Biochemist: The target is a HutD family protein from an unclassified Bdellovibrio: MITYLPKASYNIMPWKNGKGLTSQIALGPEGSTFPDNFSWRISSAQVNSNGPFSNFSECDRLLTVTQGAGLSLNDSHLLPLQVISFAGETEIQAELIEGPVVDLGVIFKRDSVRSEMKVLDLSEVAELPLEDGVHFIYCLRGRLNLQGLVIHAEDTVRIEKESVIKLDGLNHSSYVLISVFPI

The starting binder is a nanobody, numbered sequentially along its chain: QVQLQESGGGLVQAGGSLRLSCAASERISFNYLIGWFRQAPGREREFLAQIQWNADYRYYAESVKDRTTISRDNAKNTVYLEMNNLNADDTGIYFCAAKKALSSSKRGEFDYWGQGTQVTVSS

Backbone model:
Amino acid sequence: MITYLPKASYNIMPWKNGKGLTSQIALGPEGSTFPDNFSWRISSAQVNSNGPFSNFSECDRLLTVTQGAGLSLNDSHLLPLQVISFAGETEIQAELIEGPVVDLGVIFKRDSVRSEMKVLDLSEVAELPLEDGVHFIYCLRGRLNLQGLVIHAEDTVRIEKESVIKLDGLNHSSYVLISVFPI
Amino acid sequence: QVQLQESGGGLVQAGGSLRLSCAASERISFNYLIGWFRQAPGREREFLAQIQWNADYRYYAESVKDRTTISRDNAKNTVYLEMNNLNADDTGIYFCAAKKALSSSKRGEFDYWGQGTQVTVSS
Repeated sequence: MITYLPKASYNIMPWKNGKGLTSQIALGPEGSTFPDNFSWRISSAQVNSNGPFSNFSECDRLLTVTQGAGLSLNDSHLLPLQVISFAGETEIQAELIEGPVVDLGVIFKRDSVRSEMKVLDLSEVAELPLEDGVHFIYCLRGRLNLQGLVIHAEDTVRIEKESVIKLDGLNHSSYVLISVFPI
Repeated sequence: QVQLQESGGGLVQAGGSLRLSCAASERISFNYLIGWFRQAPGREREFLAQIQWNADYRYYAESVKDRTTISRDNAKNTVYLEMNNLNADDTGIYFCAAKKALSSSKRGEFDYWGQGTQVTVSS
């Protein structure tokens, strides 16, 4: 089952402090509420200023920067399209390296699910084998064709119960593959 | 698991330089920090420098920053420490260490350690 999630369909959550905005792309399992009762959440955030990350007990996180120059996170840097993982309980002070960023991340309950994130380039048609789980393809740059479905930059497609998909990079594209697996 | 092996220690003349290598036995993922430490006889272990693999981001202890360089070679999966203008106080065992980025909020807390290499500065 393949479900198109265009950017216009994201659930937009401005930050209380006015210094950013979170676009929730997906939340699971079905019937979940964030932050009170969920197993995993995929979101993109626009970060306009320095500040601390929220704490998420019992969670791990995956994070990448999709636009902008990157983030300084405590004693580490996260440069564009690099993926970092960390515990949701980690006390993090984020600083903009150079101007605002857009990020893409997963927050997930470490005792309920496992999650993976990969940044990939594609210029030709490829067959992508998929383990049992819920998969998301977020289009970073260019366009993708997933078996006749055109996916534009910043849009997402949700993939369930497919053991393999045929993905065309339409000359030059890049994407993020996010996977969520039950424990 | 990261396994680290230091090399390049030995006897060095005062006023000279050292160049130490830290080779990882398996891939260093790009979310690692690699640090150098030393321990002189009867003293606590001292942080010298660290480098973040994926960002080429370097940090130096204030006491040695003017004469110390940390660098990496991605093809060799190796981190280097160079230190100039050596004196007797630089004598000790030099350790390479690694941690995943953001595994601790405290700078200098590292999870994986090499066995160390002896550096002796003679006059």

Structural biologist: Every structure and outcome here is computed, and none has been confirmed by experiment.

Biochemist: Is the binder mutant with L33I, I34M, K100P and S105K deleterious to binding?

Structural biologist: Yes, it is predicted to be deleterious, and the starting sequence remains the working design. In CDR1, L33 only grazes target D75 and S76, while I34 and CDR3's K100 and S105 make no consistent contact. The mutant cannot be placed reliably, and no single edit can be blamed.

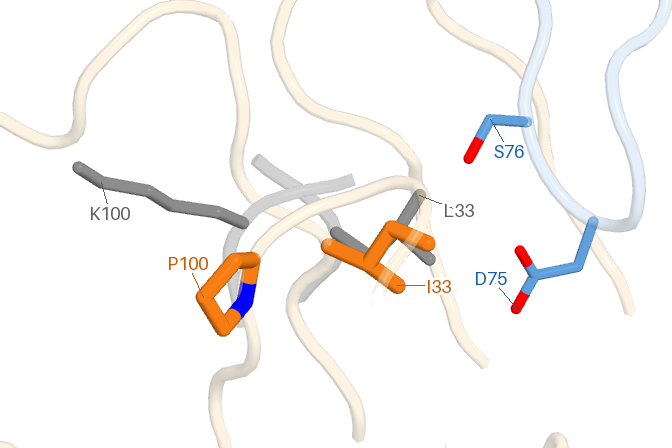
L33I and K100P near target D75 and S76, with old side chains gray, new ones orange and target residues blue. These views use one predicted model apiece and draw its polar contacts as dashes; the text counts only contacts that most of the models share.

Biochemist: Does L102H render the binder less effective?

Structural biologist: Yes, far less effective in the prediction. CDR3's L102 rests against target L73, I84 and F86, and with histidine no dependable pose emerges. A polar ring probably suits that hydrophobic patch poorly.

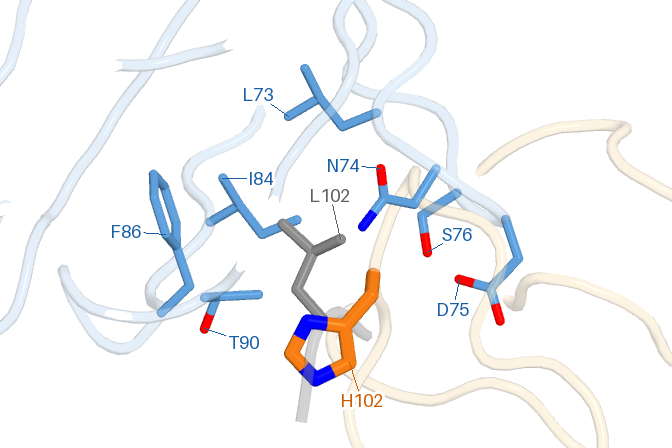
L102H laid onto the earlier pose, with target L73, I84 and F86.

Biochemist: Choose one label for F30S: beneficial, detrimental or neutral.

Structural biologist: Strongly detrimental, as modelled, with an uncertain pose. F30 in CDR1 has no stable contact with the target, so the contacts don't explain this loss.

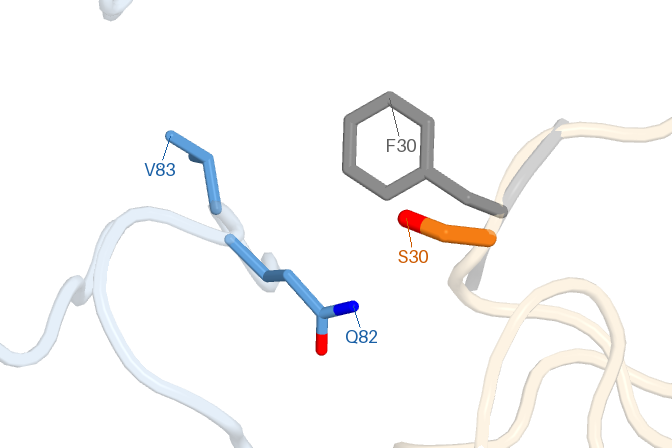
F30S laid onto the earlier pose, near target Q82 and V83.

Biochemist: If the working design acquires L33F, which way does binding move?

Structural biologist: Downward, the prediction says. Leucine only brushes target D75 and S76, and phenylalanine leaves the placement unresolved. A bulky ring may fit badly beside these small polar residues.

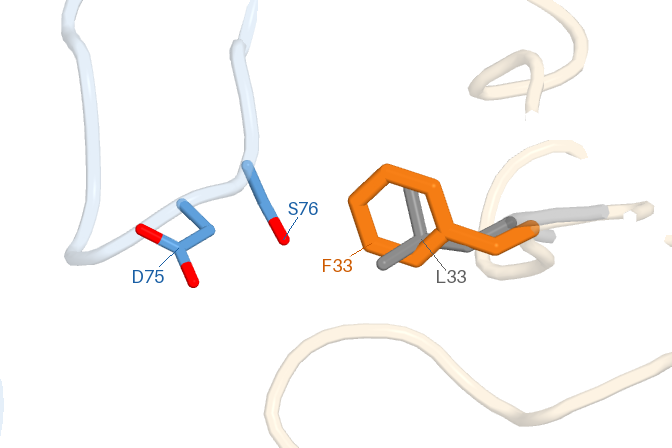
L33F beside target D75 and S76.

Biochemist: In what direction, if any, do F30S, W53L, R58I and K100R together move binding?

Structural biologist: Upward, as computed, and this mutant becomes the working design. Position 30 and CDR2 positions 53 and 58 lack steady contacts before and after. R100 now grazes target S85, and binder Y57 gains contact with target S76. No edit can be credited individually, but F30S, so harmful alone, is tolerated in this company.

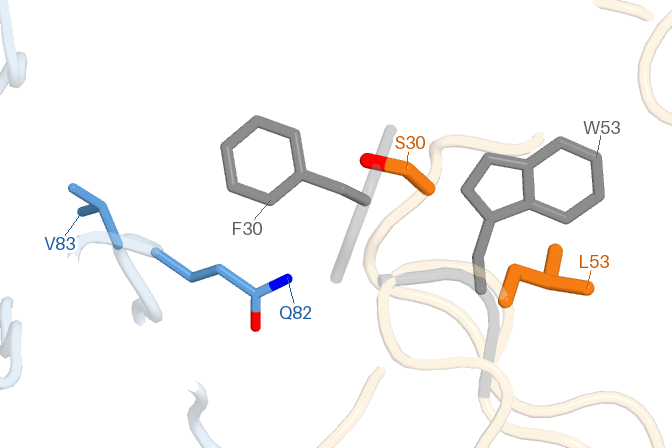
F30S and W53L near target Q82 and V83.

Biochemist: Does the mutant with L33Y, A55P, Y57V and S105Q enhance binding?

Structural biologist: No, it sharply reduces predicted binding, with no reliable pose. In the working design, L33 lies against target D75, A55 against L79, Y57 against S76 and H77, and S105 against E91. Losing the tyrosine ring or constraining CDR2 with proline could hurt, though the effects are inseparable.

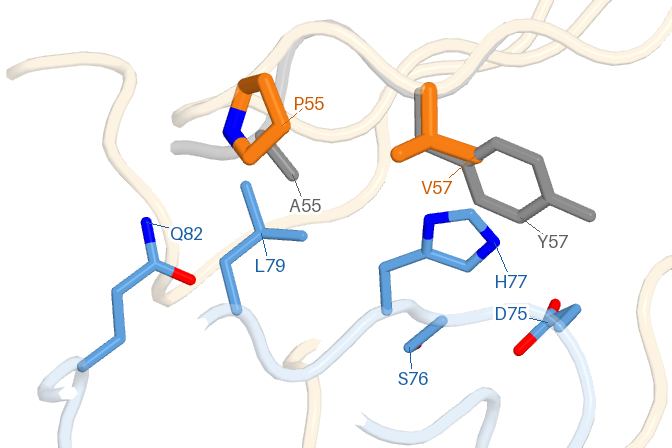
A55P and Y57V laid onto the earlier pose, with target S76, H77 and L79.

Biochemist: Is combining L33F, Y57R, L102F and S105D deleterious?

Structural biologist: Yes, severely so in the prediction, and the placement is uncertain. Binder L102 nestles among target L73, N74, I84, F86 and I92, where phenylalanine may be too bulky. Aspartate at 105 could also repel target E91, and L33F has already hurt on its own.

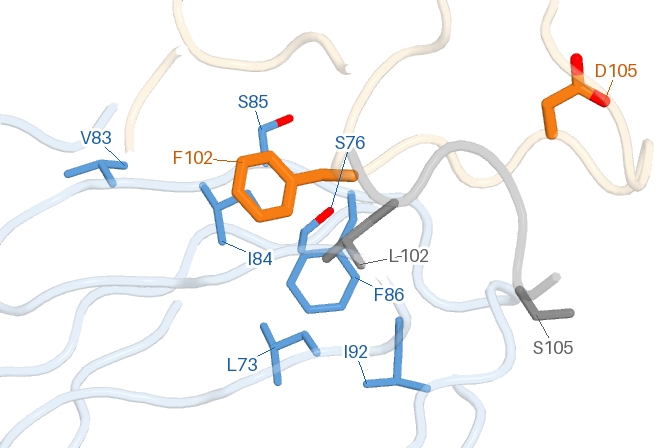
L102F and S105D laid onto the earlier pose, with target L73, I84, F86 and I92.

Biochemist: Do A101E, S105H, K106N and R107E render the binder less effective?

Structural biologist: Yes, much less effective as modelled, without a trustworthy pose. Within CDR3, R107 leans on target D75 and K106 grazes it, while S105 meets target E91. Removing positive charges and adding negative ones near those acids plausibly works against binding.

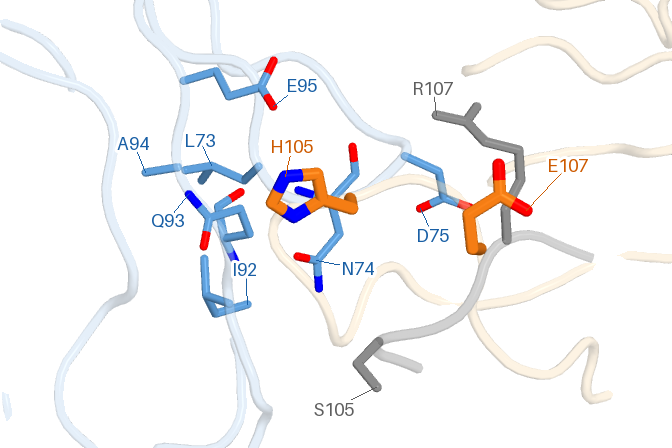
S105H and R107E laid onto the earlier pose, with target N74, D75 and E95.

Biochemist: Which label fits N54D, A101I, S104A and S105D together?

Structural biologist: Highly detrimental, by prediction, with no settled pose. N54's backbone hydrogen-bonds to target Q82, A101 skims target S76, I84 and S85, and S104 brushes target N74. Aspartate could keep that backbone bond, so crowding at 101 or an acid near target E91 are likelier suspects, though neither is isolated.

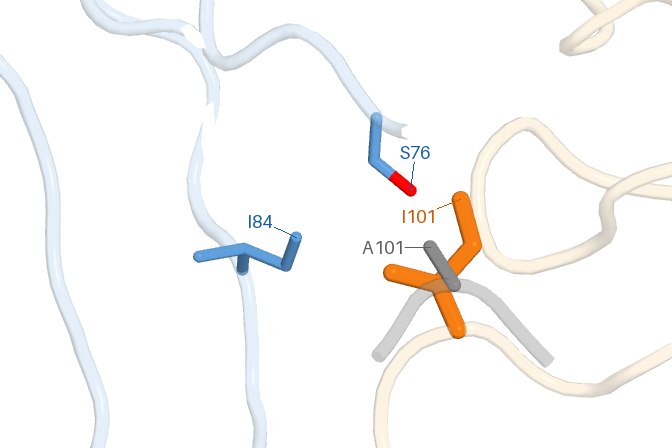
A101I laid onto the earlier pose, with target S76 and I84.

Biochemist: Suppose the working design acquires N31Y. Where does binding go?

Structural biologist: Downward, as computed. In CDR1, N31 lightly touches target V83, I84 and S85. Tyrosine instead presses against target D60, F86 and A87 in a different pose. The ring finds new contacts, but the resulting arrangement is apparently less favorable overall.

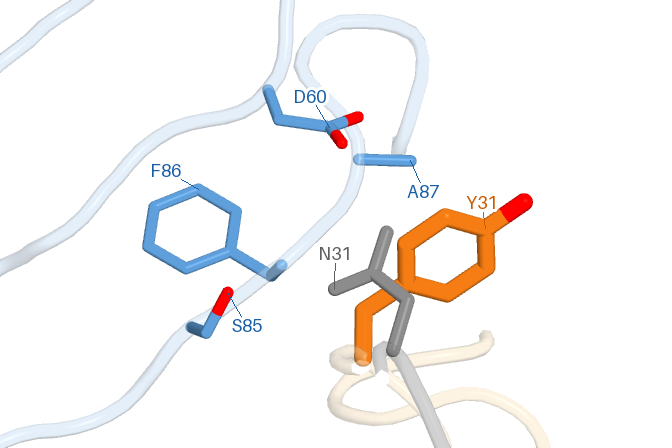
N31Y with target D60, F86 and A87, the old binder laid onto the new pose.

Biochemist: In what direction do N31L, Q52Y, L102M and S105K move binding?

Structural biologist: Steeply downward in the prediction, and the mutant has no convincing placement. CDR2's Q52 lies against target S76 and H77 and hydrogen-bonds to the H77 backbone. Tyrosine may not reproduce that fit, and flexible methionine may fill leucine's hydrophobic site less well, but either cause is conjecture.

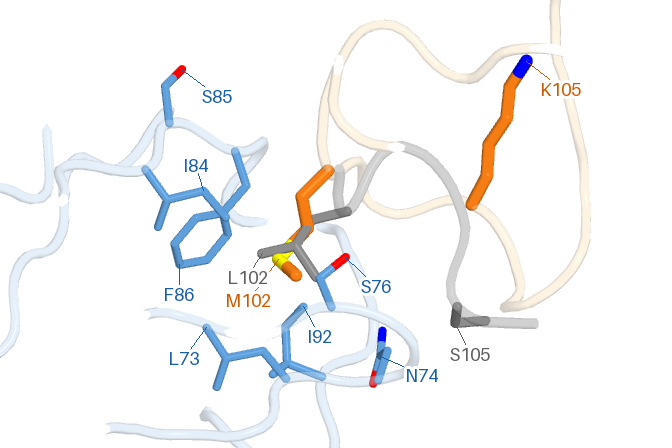
L102M and S105K laid onto the earlier pose, with target L73, I84, F86 and I92.

Biochemist: Does the mutant carrying L33R, Y57N, S104P and S105L enhance binding?

Structural biologist: No, predicted binding falls a long way. Arginine at 33 might seem a partner for target D75, but no reliable pose supports that pairing. The mutant also gives up the ring against target S76 and H77, and proline could distort CDR3 near target N74.

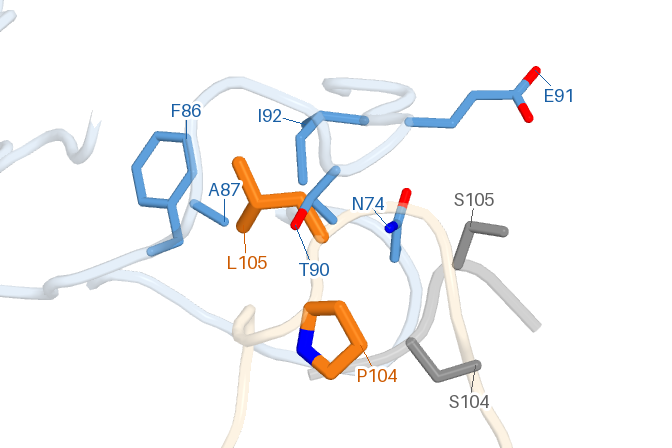
S104P and S105L laid onto the earlier pose, with target N74, T90 and E91.

Biochemist: Is Q52R deleterious to binding?

Structural biologist: Yes, heavily, as modelled, and the pose becomes doubtful. Arginine can donate hydrogen bonds too, but it is longer and charged, so it probably cannot copy glutamine's fit against target S76 and the H77 backbone.

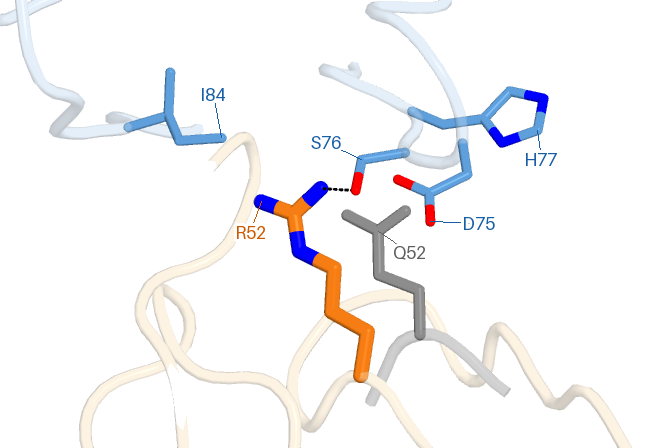
Q52R with target D75, S76, H77 and I84.

Biochemist: Does G108D render the binder less effective?

Structural biologist: No, it is predicted to be far more effective, and this mutant becomes the working design. Neither glycine nor aspartate at this CDR3 position contacts the target consistently, yet the pose shifts. Binder N31 gains hydrogen bonds to target D60, S85 and the F86 backbone, while binder Q52 leaves target S76 and H77. Replacing flexible glycine may reshape the loop, which would make the benefit indirect.

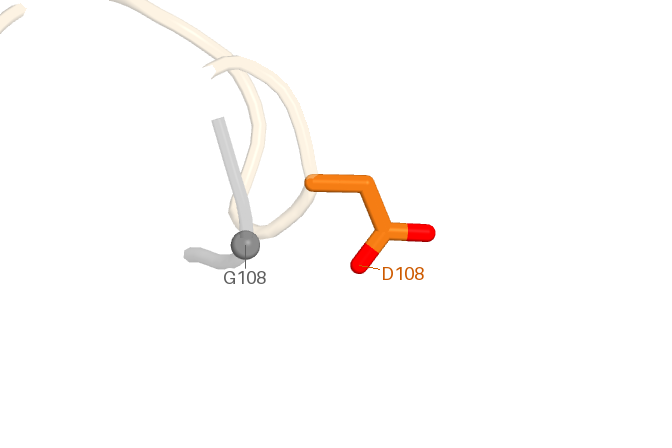
G108D with the old binder laid onto the new pose, and no target residue close enough to be drawn.

Biochemist: Beneficial, detrimental or neutral: N31L, K99R, S105E and R107E together?

Structural biologist: Very detrimental in the prediction, with no credible pose. Leucine cannot make N31's side-chain hydrogen bonds. Arginine keeps the charge of CDR3's K99 but may alter its salt bridge with target D75, and both glutamates replace residues that brush that same acid. Any of these could contribute.

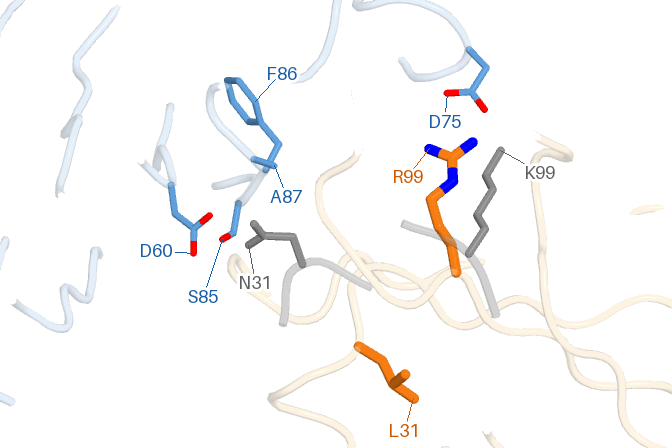
N31L and K99R laid onto the earlier pose, with target D60, D75, S85 and F86.

Biochemist: If the working design acquires I58W, A101T, L102Y and S103P, which way does binding move?

Structural biologist: Far downward, as computed, and the placement is unreliable. I58's backbone bonds to target Q82, while A101 and S103 touch the target only lightly. L102 sits among target L73, I84, F86 and I92, its backbone bonded to target N74. Tyrosine may overfill that site, and the adjacent proline could disturb the backbone.

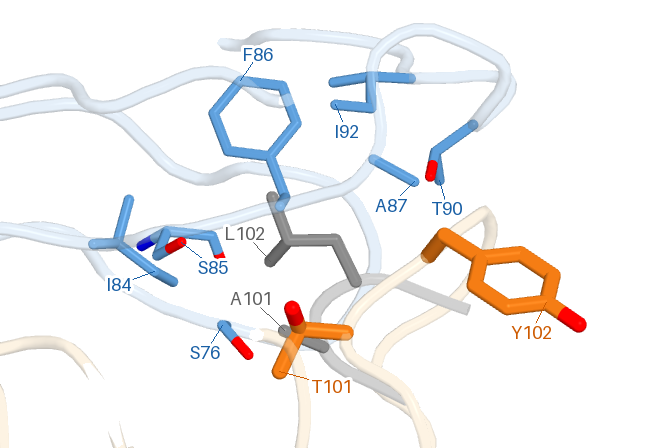
L102Y and A101T laid onto the earlier pose, with target I84, F86, T90 and I92.

Biochemist: Which design comes out best overall?

Structural biologist: The one carrying F30S, W53L, R58I, K100R and G108D. Its predicted binding is far better than the start's, though its interface is modelled with only moderate confidence. Its sequence is: QVQLQESGGGLVQAGGSLRLSCAASERISSNYLIGWFRQAPGREREFLAQIQLNADYIYYAESVKDRTTISRDNAKNTVYLEMNNLNADDTGIYFCAAKRALSSSKRDEFDYWGQGTQVTVSS

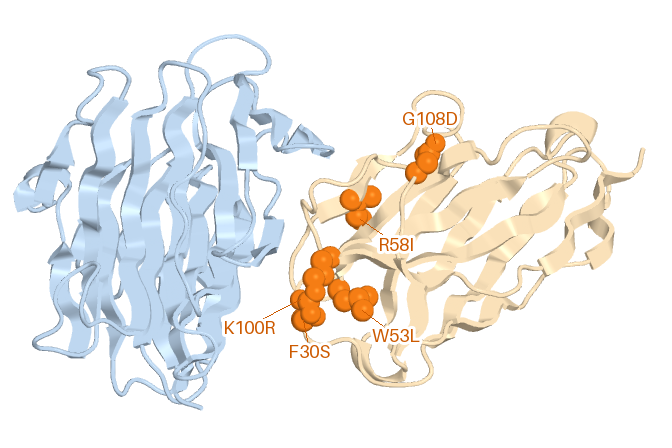
The final complex, with the target pale blue, the binder pale orange and side chains that differ from the start as orange spheres.

Biochemist: What does this target want from a binder?

Structural biologist: The predictions favor leucine at binder position 102, against the hydrophobic patch of target L73, I84, F86 and I92. They favor a small amide at binder 31, bonding to target D60, S85 and F86, and lysine at binder 99 to pair with target D75, although that lysine is never changed alone.

In CDR2, they favor Q52, now bonded to the target S85 backbone, and aromatic Y57 against target H77, L78, Q82 and I84. The backbones of binder D56 and Y57 bond to that of target V83, and binder I58's backbone bonds to target Q82. Away from the contacts, aspartate at binder 108 is favored, apparently through its effect on the pose.

Single edits argue against the binder taking histidine at 102, arginine at 52, tyrosine at 31 or phenylalanine at 33, and against serine at 30 without its accompanying edits. Combined edits suggest, less firmly, avoiding prolines in the contacting loops and acids facing target D75 or E91.